Client: The target is Lytic transglycosylase domain-containing protein, possibly one domain of it: MVVAASAQSRVPERLTYAMVRAESAGDPTALSRTGAMGLMQLMPQTARAYRVDDPYDPWQNLVGGTRYLHDLLARYHGNVTLAVAAYNAGPRAVDRYRGIPPFTETRAYVSRVLRDLGS
The starting binder is an antibody Fv, VH then VL, each numbered sequentially: VH: QVQLPESGPRLVKPSETLSLTCSVSGESIGRRILQWTWIRQHPGKGLEWIGNIFYRGVTEYSPSLKTRLTISIDTSKNQFYLRLNSATAADTAVYYCARDGSSSRKGSQFDFAMHVWGQGTTVTVSS VL: DIVMTQSPLSLPVTPGEPASISCRSSQSVQLIAGKNLLDWYLQKPGQSPQLLIYLASNRASGVPDRFSGSGSGTYFTLKISRVEAEDVGVYYCMQTLDAPYTFGQGTKVEIK

Predicted complex (target, then binder):
């Protein structure tokens, strides 16, 4: 599923795998206390924007999440670090701080994804 | 067809708890992708979002109501509930429940947002 | 809180003529380019609200094509190409980007 969704959305599959591991540890039923759902931890507004009807469905979640990731990569001109930061903190925060926001969670998230991607 | 009738007392005394039930028919409230929403409309005024609940009980509340507000769900009864403690005259309104999410069960996407609304129930808070 | 401001608040119309309602937000309701979390509802007299437009420009199922939505960021427009008598009621825009989710104050459309 990850390979197919990544290909369809035109994102690197290794990046998608790293993000799935960081977001949900591969649990398609994951639900955070703030409402993030499924494999790529889609927030309700993200699911709405990408027309994800069932964010706990592994395929729908991966397609929605990889499409969002693609659009973030496009916004940040292929800069993986900024796209990953924006996936966690939102693009407005990345734009406001002109880089990785000074949030402990976001910095740890970016580090985890980039380490996984590099290995 | 999905229907969302609201029910509960029409008259609530000040300082008491305003309690409403939304009964869901035509689909299971246990669908994980849907948010169940309460909206109210004060007399002669516009619409106000009160809060949402997910299938697993994760909630979002309007900050102005948060300290008095509880939204809950009972999947065995296919119902969700609004409880607003310490009612005042300012809580007099028509209360709507709504489903936030796709109108499609499977395969097709249609609408996002609150496509299905209840008929509304009027609650008056007065002596 | 994102404040939604509609204009006009009252819109008398003649059937067959076009109508236009604007909605301005105090902050961008855009998640990312092309994805604006802005919906339009119509509340006909004595009825519950009904969805017209979602994500700024998508017509809900069953909504006539005389209704169209446009805009991005902080400024949005609902247009009715030819108003019909059944289109009377109060129109609301709503943002769903950031809680608390907020409505505009409403635009009352009525036959003059």
């Amino acid at each position: 599923m990850v390979v197919a969704a990544s290909a369809q959305s035109r994102v690197p599959e290794r990046l998608t795998y790293a993000m799935v591991r960081a977001e949900s540890a591969g649990d398609p039923t994951a639900l955070s206390r703030t409402g993030a759902m499924g494999l790529m931890q889609l927030m309700p507004q993200t699911a709405r924007a990408y027309r994800v009807d069932d964010p706990y469905d592994p395929w729908q979640n991966l397609v929605g999440g990889t499409r969002y990731l693609h659009d973030l990569l496009a916004r940040y001109h292929g800069n993986v670090t900024l796209a990953v930061a924006a996936y966690n903190a939102g693009p407005r925060a990345v734009d406001r701080y002109r880089g990785i926001p000074p949030f402990t969670e976001t910095r740890a998230y970016v580090s985890r994804v980039l380490r996984d991607l590099g290995s | 067809q999905v229907q969302l009738p609201e029910s509960g007392p029409r008259l609530v005394k000040p300082s008491e708890t305003l309690s409403l039930t939304c009964s869901v028919s035509g689909e299971s409230i246990g669908r994980r992708i849907l948010q169940w929403t309460w909206i109210r409309q004060h007399p002669g005024k516009g619409l106000e979002w009160i809060g949402n609940i997910f299938y697993r009980g994760v909630t979002e509340y309007s900050p102005s109501l948060k300290t008095r507000l509880t939204i809950s769900i009972d999947t065995s009864k296919n119902q969700f509930y609004l409880r607003l403690n310490s009612a005042t005259a300012a809580d007099t309104a028509v209360y709507y429940c709504a489903r936030d999410g796709s109108s499609s069960r499977k395969g097709s996407q249609f609408d996002f947002a609150m496509h299905v609304w209840g008929q509304g129930t009027t609650v008056t808070v007065s002596s | 809180d994102i404040v939604m401001t509609q204009s006009p608040l009252s819109l008398p119309v003649t059937p067959g003529e076009p109508a236009s309602i604007s909605c301005r937000s105090s902050q961008s309701v855009q998640l990312i380019a092309g994805k604006n979390l802005l919906d339009w509802y119509l509340q006909k007299p004595g009825q519950s609200p009904q969805l017209l437009i979602y994500l700024a420009s998508n017509r809900a199922s069953g909504v006539p094509d005389r209704f169209s939505g446009s805009g991005s960021g902080t400024y949005f427009t609902l247009k009715i190409s030819r108003v019909e008598a059944e289109d009377v009621g109060v129109y609301y825009c709503m943002q769903t980007l950031d809680a608390p989710y907020t409505f505009g104050q409403g635009t009352k459309v009525e036959i003059k």
Every structure and every binding verdict here is computed from predicted complexes, not measured.

Client: The first step is the VH mutation Y55F, in CDR-H2. Y55 has no steady contact with the target. Does the change enhance binding?

Consultant: Yes, by a large margin in the predictions, so F55 joins the working design. Yet F55 makes no steady target contact either, and VH I33 loses its packing on the target's D54 and P55. The swap removes a hydroxyl and leaves a less polar ring, but the contacts don't explain the gain.

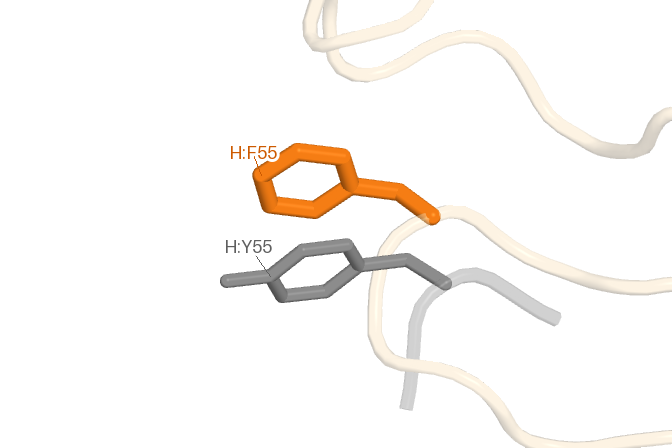
VH Y55F, with the old side chain in gray and the new one in orange; no target residue (these would be blue) is close enough to be drawn. Only one of the repeated predictions is pictured each time, with dashes for its possible hydrogen bonds; some don't hold up in repeat predictions, and the text doesn't count them.

Client: Next, two CDR-L1 mutations together, VL V29L/I32V. V29 has no steady contact, while I32 packs against the target's D71, L72 and R75. Is the effect on affinity positive, negative or null?

Consultant: Negative, and strongly so, as predicted. The working design stays as it is. Neither new side chain gets a reliable placement in the model, so there are no contacts to reason from, and the pair can't be separated.

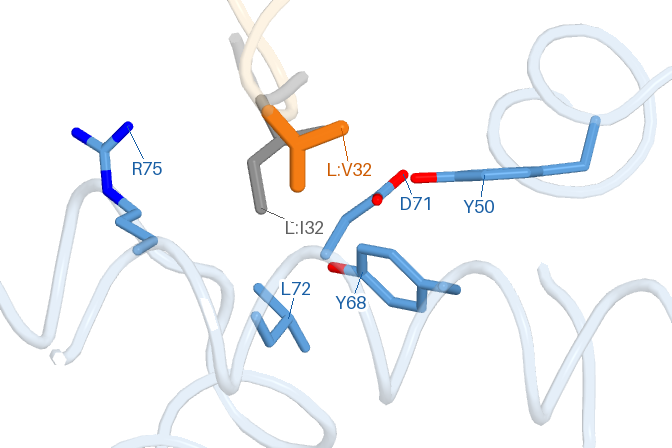
VL I32V, with the target's Y50, Y68, D71, L72 and R75.

Client: This step joins VH F112W, in CDR-H3, to VL L55I, in CDR-L2. F112 has no steady contact in the working design, and L55 packs on the target's A49. Better, worse or tie?

Consultant: Worse, by a wide predicted margin, and neither mutation is kept. Again the model can't place the new side chains with confidence. Tryptophan is bulkier than phenylalanine and may fit poorly, but L55I could equally be at fault.

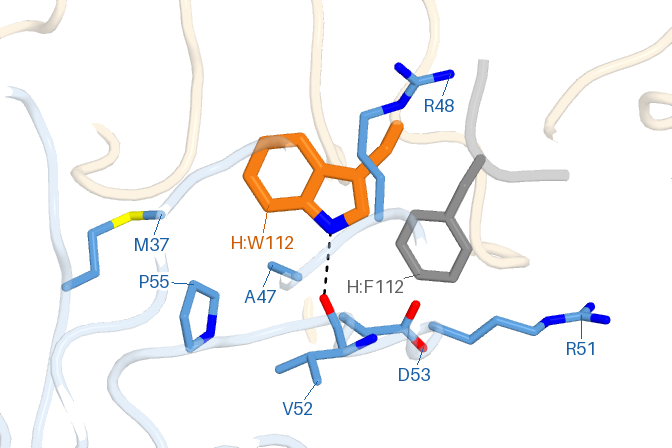
VH F112W, with the target's M37, A47, R48, R51, V52, D53 and P55.

Client: Now VL I32L alone. I32 still packs on the target's D71, L72 and R75. Is the variant predicted to be the better binder?

Consultant: No, it is predicted to be much worse, so I32 stays. Oddly, L32 keeps all three contacts and adds the target's Y68 and P91. Elsewhere, VL L31 loses its packing on T46 and VH R56 loses Y56. Those losses look too small to explain so large a drop. More contacts at one position evidently don't guarantee a better prediction.

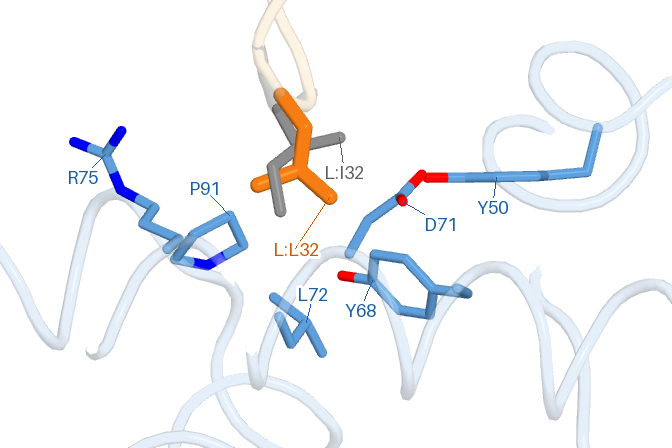
VL I32L, with the target's Y50, Y68, D71, L72, R75 and P91.

Client: Suppose the working design acquires VL I32R/T96L. I32 has the contacts we just discussed. T96, in CDR-L3, packs on the target's R48 and hydrogen-bonds to it through its own backbone. Which way does binding move?

Consultant: Downward, most likely, and the predicted fall is large. The working design is unchanged. Neither new residue is placed reliably. One plausible factor is charge, since R32 brings a positive group to a patch that already holds the target's R75. T96L may contribute too.

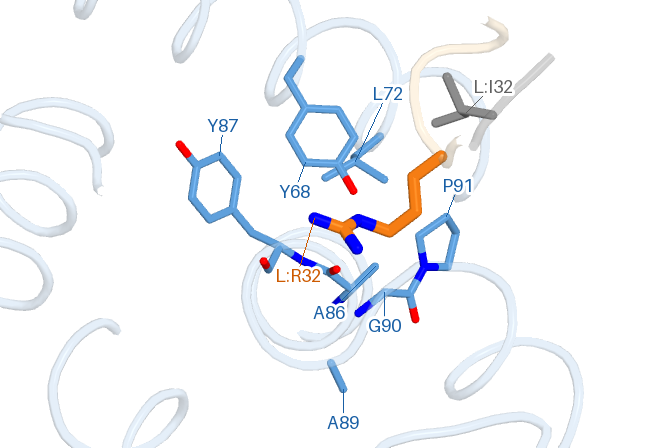
VL I32R laid onto the earlier design's pose, with the target's Y68, L72, A86, Y87, A89, G90 and P91.

Client: The next step is VH F54V/VL L55V, one mutation in each chain's CDR2. F54 packs on the target's M37, and L55 on A49. Does this improve binding?

Consultant: No, the pair is predicted to make binding much worse, and both original residues stay. Valine is smaller than either, but the model gives no trustworthy position for the new side chains. The contacts can't say which change does the harm.

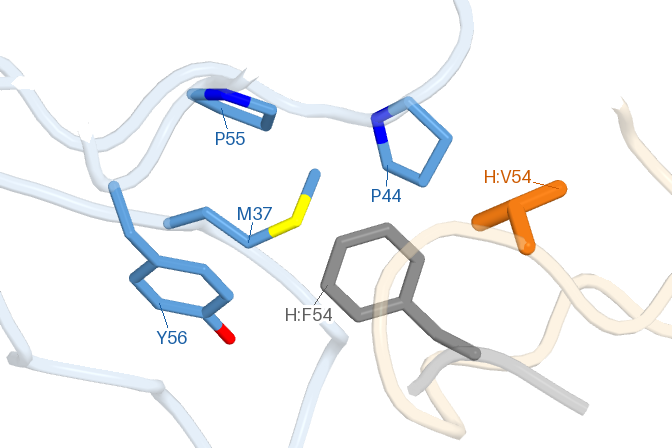
VH F54V, with the target's M37, P44, P55 and Y56.

Client: VH F110N comes next, in CDR-H3. F110 has no steady target contact. Does the polar replacement enhance binding?

Consultant: No, it reduces predicted binding, plainly though not drastically, so F110 remains. N110 finds no steady contact of its own. Meanwhile VH R56 loses its side-chain hydrogen bond to the backbone of the target's T29, which may account for part of the decline.

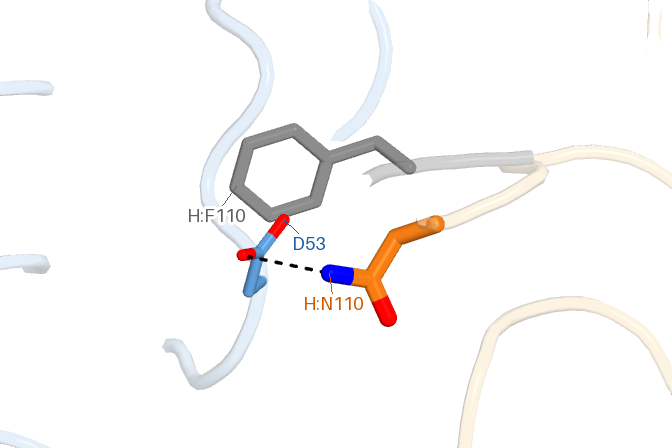
VH F110N, the old binder laid onto the new pose, with the target's D53.

Client: Now VL A99Y, in CDR-L3. A99 has no steady contact. Is the effect positive, negative or null?

Consultant: Positive in the predictions, and Y99 enters the working design beside VH F55. Y99 only grazes the target's P44. Elsewhere, VH I33 regains D54 and P55 and VH F54 gains L31, while VH R56 loses Y56 and VL T96 loses its backbone hydrogen bond to R48. The larger aromatic side chain probably offers more surface, though its own contact is too slight to explain everything.

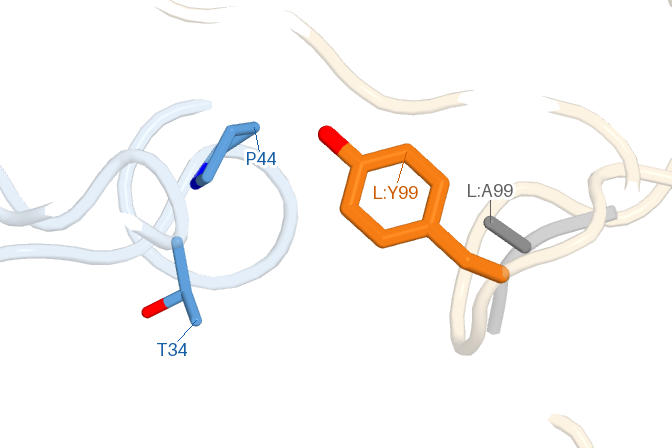
VL A99Y, with the target's T34 and P44.

Client: Back to CDR-H2 for VH F54N. F54 now packs on the target's L31, G35 and M37. How would you tag this one: better, worse or tie?

Consultant: Tie, as predicted, so F54 stays by default. N54 keeps only a light touch on L31. Losing that much packing at no predicted cost suggests that the aromatic ring isn't essential here.

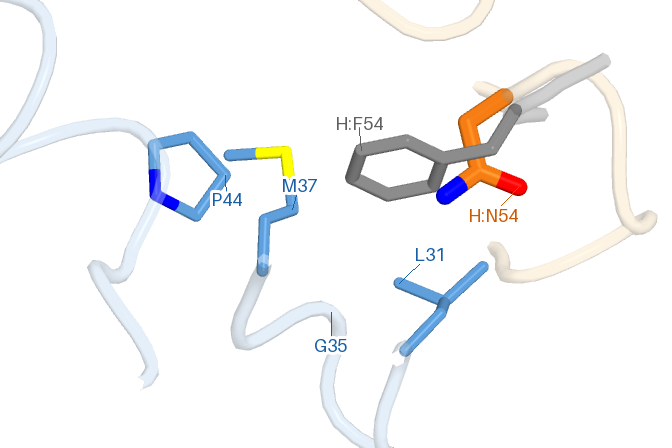
VH F54N, with the target's L31, G35, M37 and P44.

Client: VH R105S removes a positive charge from CDR-H3, at a residue with no steady target contact. Is it predicted to be the better binder?

Consultant: No, it is predicted to be far worse, and R105 stays. S105 touches nothing steadily either. The only listed change is that VL L31 loses its packing on the target's T46, so the contacts don't explain the size of the drop.

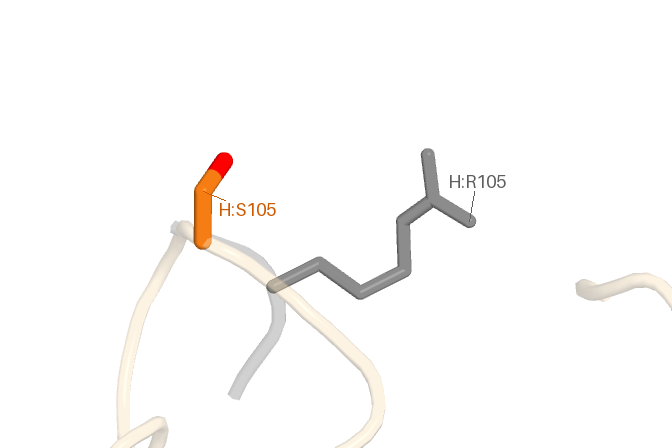
VH R105S, with no target residue close enough to be drawn.

Client: Say the working design takes on VH S102V/VL Y99A. S102, in CDR-H3, packs on the target's D53 and hydrogen-bonds to it. Y99 lightly touches P44. Which direction?

Consultant: Downward, most likely, with a large predicted loss, so both residues stay. The model is unsure where either new side chain sits. Y99A undoes a mutation that was predicted to help on its own, so it may supply part of the loss. Valine's side chain also can't hydrogen-bond to D53, but the two effects can't be separated.

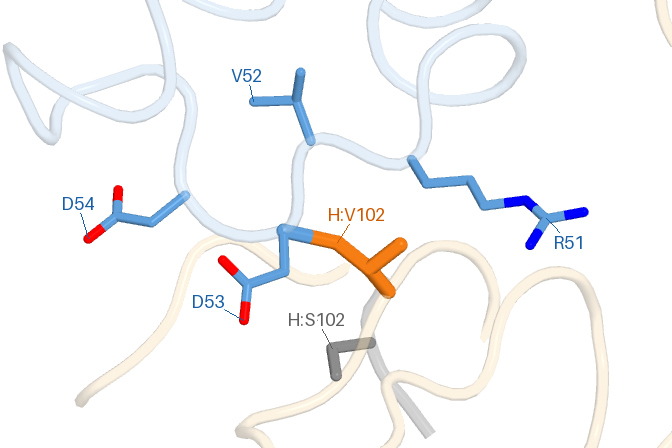
VH S102V, with the target's R51, V52, D53 and D54.

Client: Next, VH F110S/VL N58D. F110 now packs on the target's D53, and N58, in CDR-L2, hydrogen-bonds to R51. Does the pair improve binding?

Consultant: Yes, according to the predictions, and both mutations are carried forward. S110 hydrogen-bonds to D53, and D58 forms a salt bridge with R51. VH F112 also gains packing on R51, V52 and D53, while VH I33 loses P55. A negative charge facing the target's arginine is a likely help, but the credit belongs to the pair.

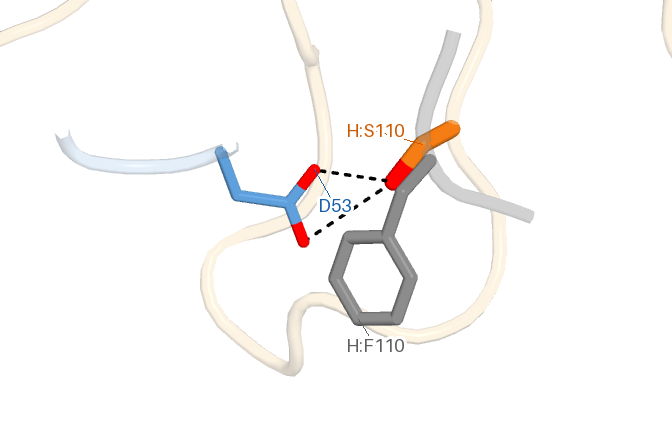
VH F110S, with the target's D53.

Client: Then VH I33V/F54Q. I33, in CDR-H1, has no steady contact at this point, while F54 packs on the target's L31, G35, M37 and P44. Is binding enhanced?

Consultant: Yes, it is predicted to be enhanced, and V33 and Q54 join the working design. V33 still has no steady contact. Q54 packs only on G35, but its side chain hydrogen-bonds to G35's backbone. VH R31 now forms a salt bridge with the target's D54 and packs on Y56. That new charge pairing may outweigh the lost packing, though neither mutation can be credited alone.

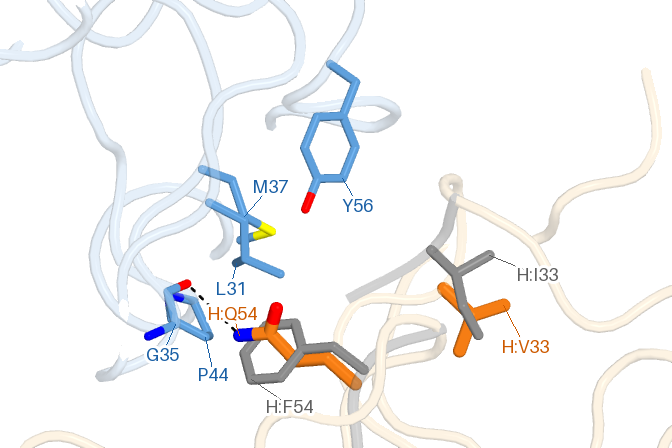
VH F54Q and I33V, with the target's L31, G35, M37, P44 and Y56.

Client: VH V58E puts a negative charge in CDR-H2, where V58 packs on the target's L31, T34 and G35. Positive, negative or null?

Consultant: Negative, a plain predicted loss, so V58 stays. E58 keeps L31 and picks up packing on R33, but no salt bridge appears. A charged group probably suits the spot beside L31 less well than a greasy one.

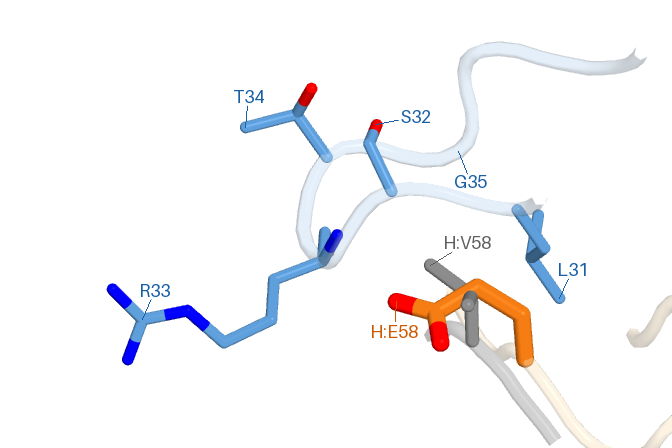
VH V58E, with the target's L31, S32, R33, T34 and G35.

Client: S102 comes up again, this time as VH S102Y alone. It still hydrogen-bonds to the target's D53. Better, worse or tie?

Consultant: Tie, by prediction, and S102 stays. Y102 merely brushes D53, and VL S28 loses a backbone hydrogen bond to R92, while VH L34 gains packing on P44. These changes may roughly cancel. At least with tyrosine here, losing the D53 hydrogen bond isn't predicted to be costly.

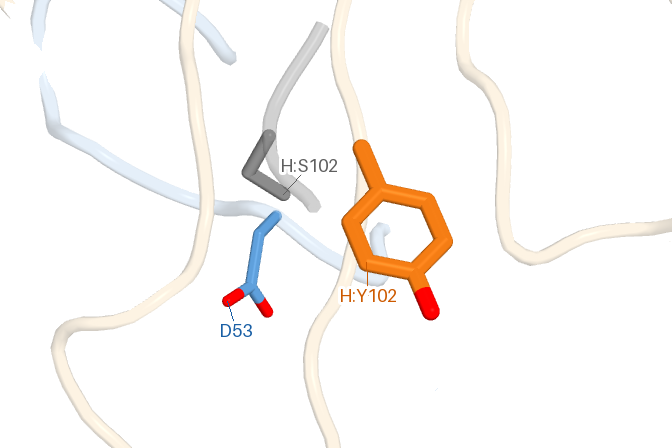
VH S102Y, with the target's D53.

Client: And VH L34I/Q54F? L34, in CDR-H1, packs on the target's A47, R48 and P55. Q54 has its G35 contacts. Is this predicted to be the better binder?

Consultant: No, it is predicted to be much worse, and neither mutation is kept. I34 has no steady contact. F54 packs on L31 and G35 but no longer has the hydrogen bond. VH R31 loses its salt bridge with D54 and its packing on Y56, a likely contributor. The two mutations can't be judged separately.

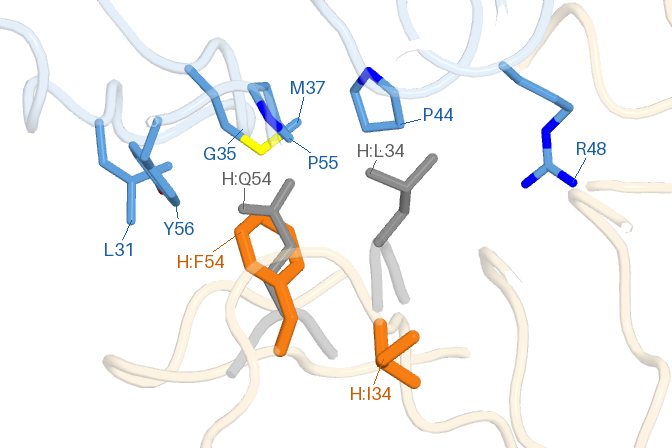
VH Q54F and L34I, with the target's L31, G35, M37, P44, R48, P55 and Y56.

Client: So which design is the best overall?

Consultant: The one carrying VH I33V/F54Q/Y55F/F110S and VL N58D/A99Y, predicted to be far better than the start: VH: QVQLPESGPRLVKPSETLSLTCSVSGESIGRRVLQWTWIRQHPGKGLEWIGNIQFRGVTEYSPSLKTRLTISIDTSKNQFYLRLNSATAADTAVYYCARDGSSSRKGSQSDFAMHVWGQGTTVTVSS VL: DIVMTQSPLSLPVTPGEPASISCRSSQSVQLIAGKNLLDWYLQKPGQSPQLLIYLASDRASGVPDRFSGSGSGTYFTLKISRVEAEDVGVYYCMQTLDYPYTFGQGTKVEIK

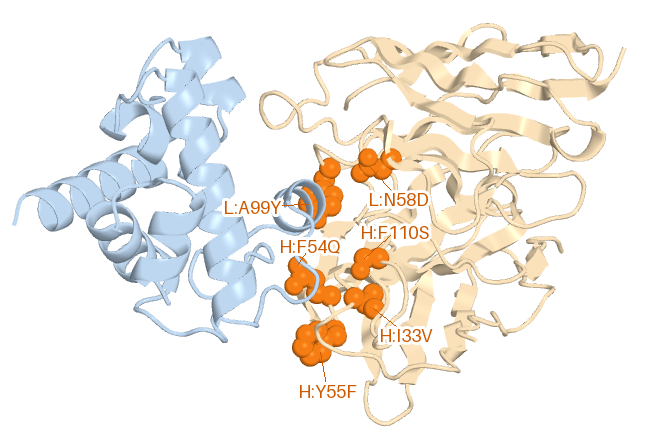
The whole final complex, target pale blue and binder pale orange, with the side chains that differ from the start as orange spheres.

Client: What does this target want from a binder?

Consultant: The predictions favor matching charge to a target surface rich in arginine. In the final model, VH D100 pairs with the target's R48, VL D58 with R51 and VL D98 with R92. The reverse pairing, VH R31 with D54, also appears. Avoid adding positive charge near R75: I32R fails, albeit alongside T96L.

Greasy contacts matter as well. VL I32 is best left alone, since leucine fails by itself and valine and arginine fail in pairs. Keep VH V58 beside the target's L31, where glutamate does worse. VH L34 and F112 and VL L55 also look worth keeping, but their replacements were only tried in pairs.

VH 54 doesn't need an aromatic ring: asparagine ties, and glutamine sits in a favored pair. Valine there fails only in company. VH 55 favors phenylalanine, and VL 99 favors tyrosine over alanine. At VH 110, serine is favored together with VL D58, while asparagine alone does worse. VH 102 accepts serine or tyrosine, and valine is doubtful. Keep VH R105 too, even though its contacts don't show why.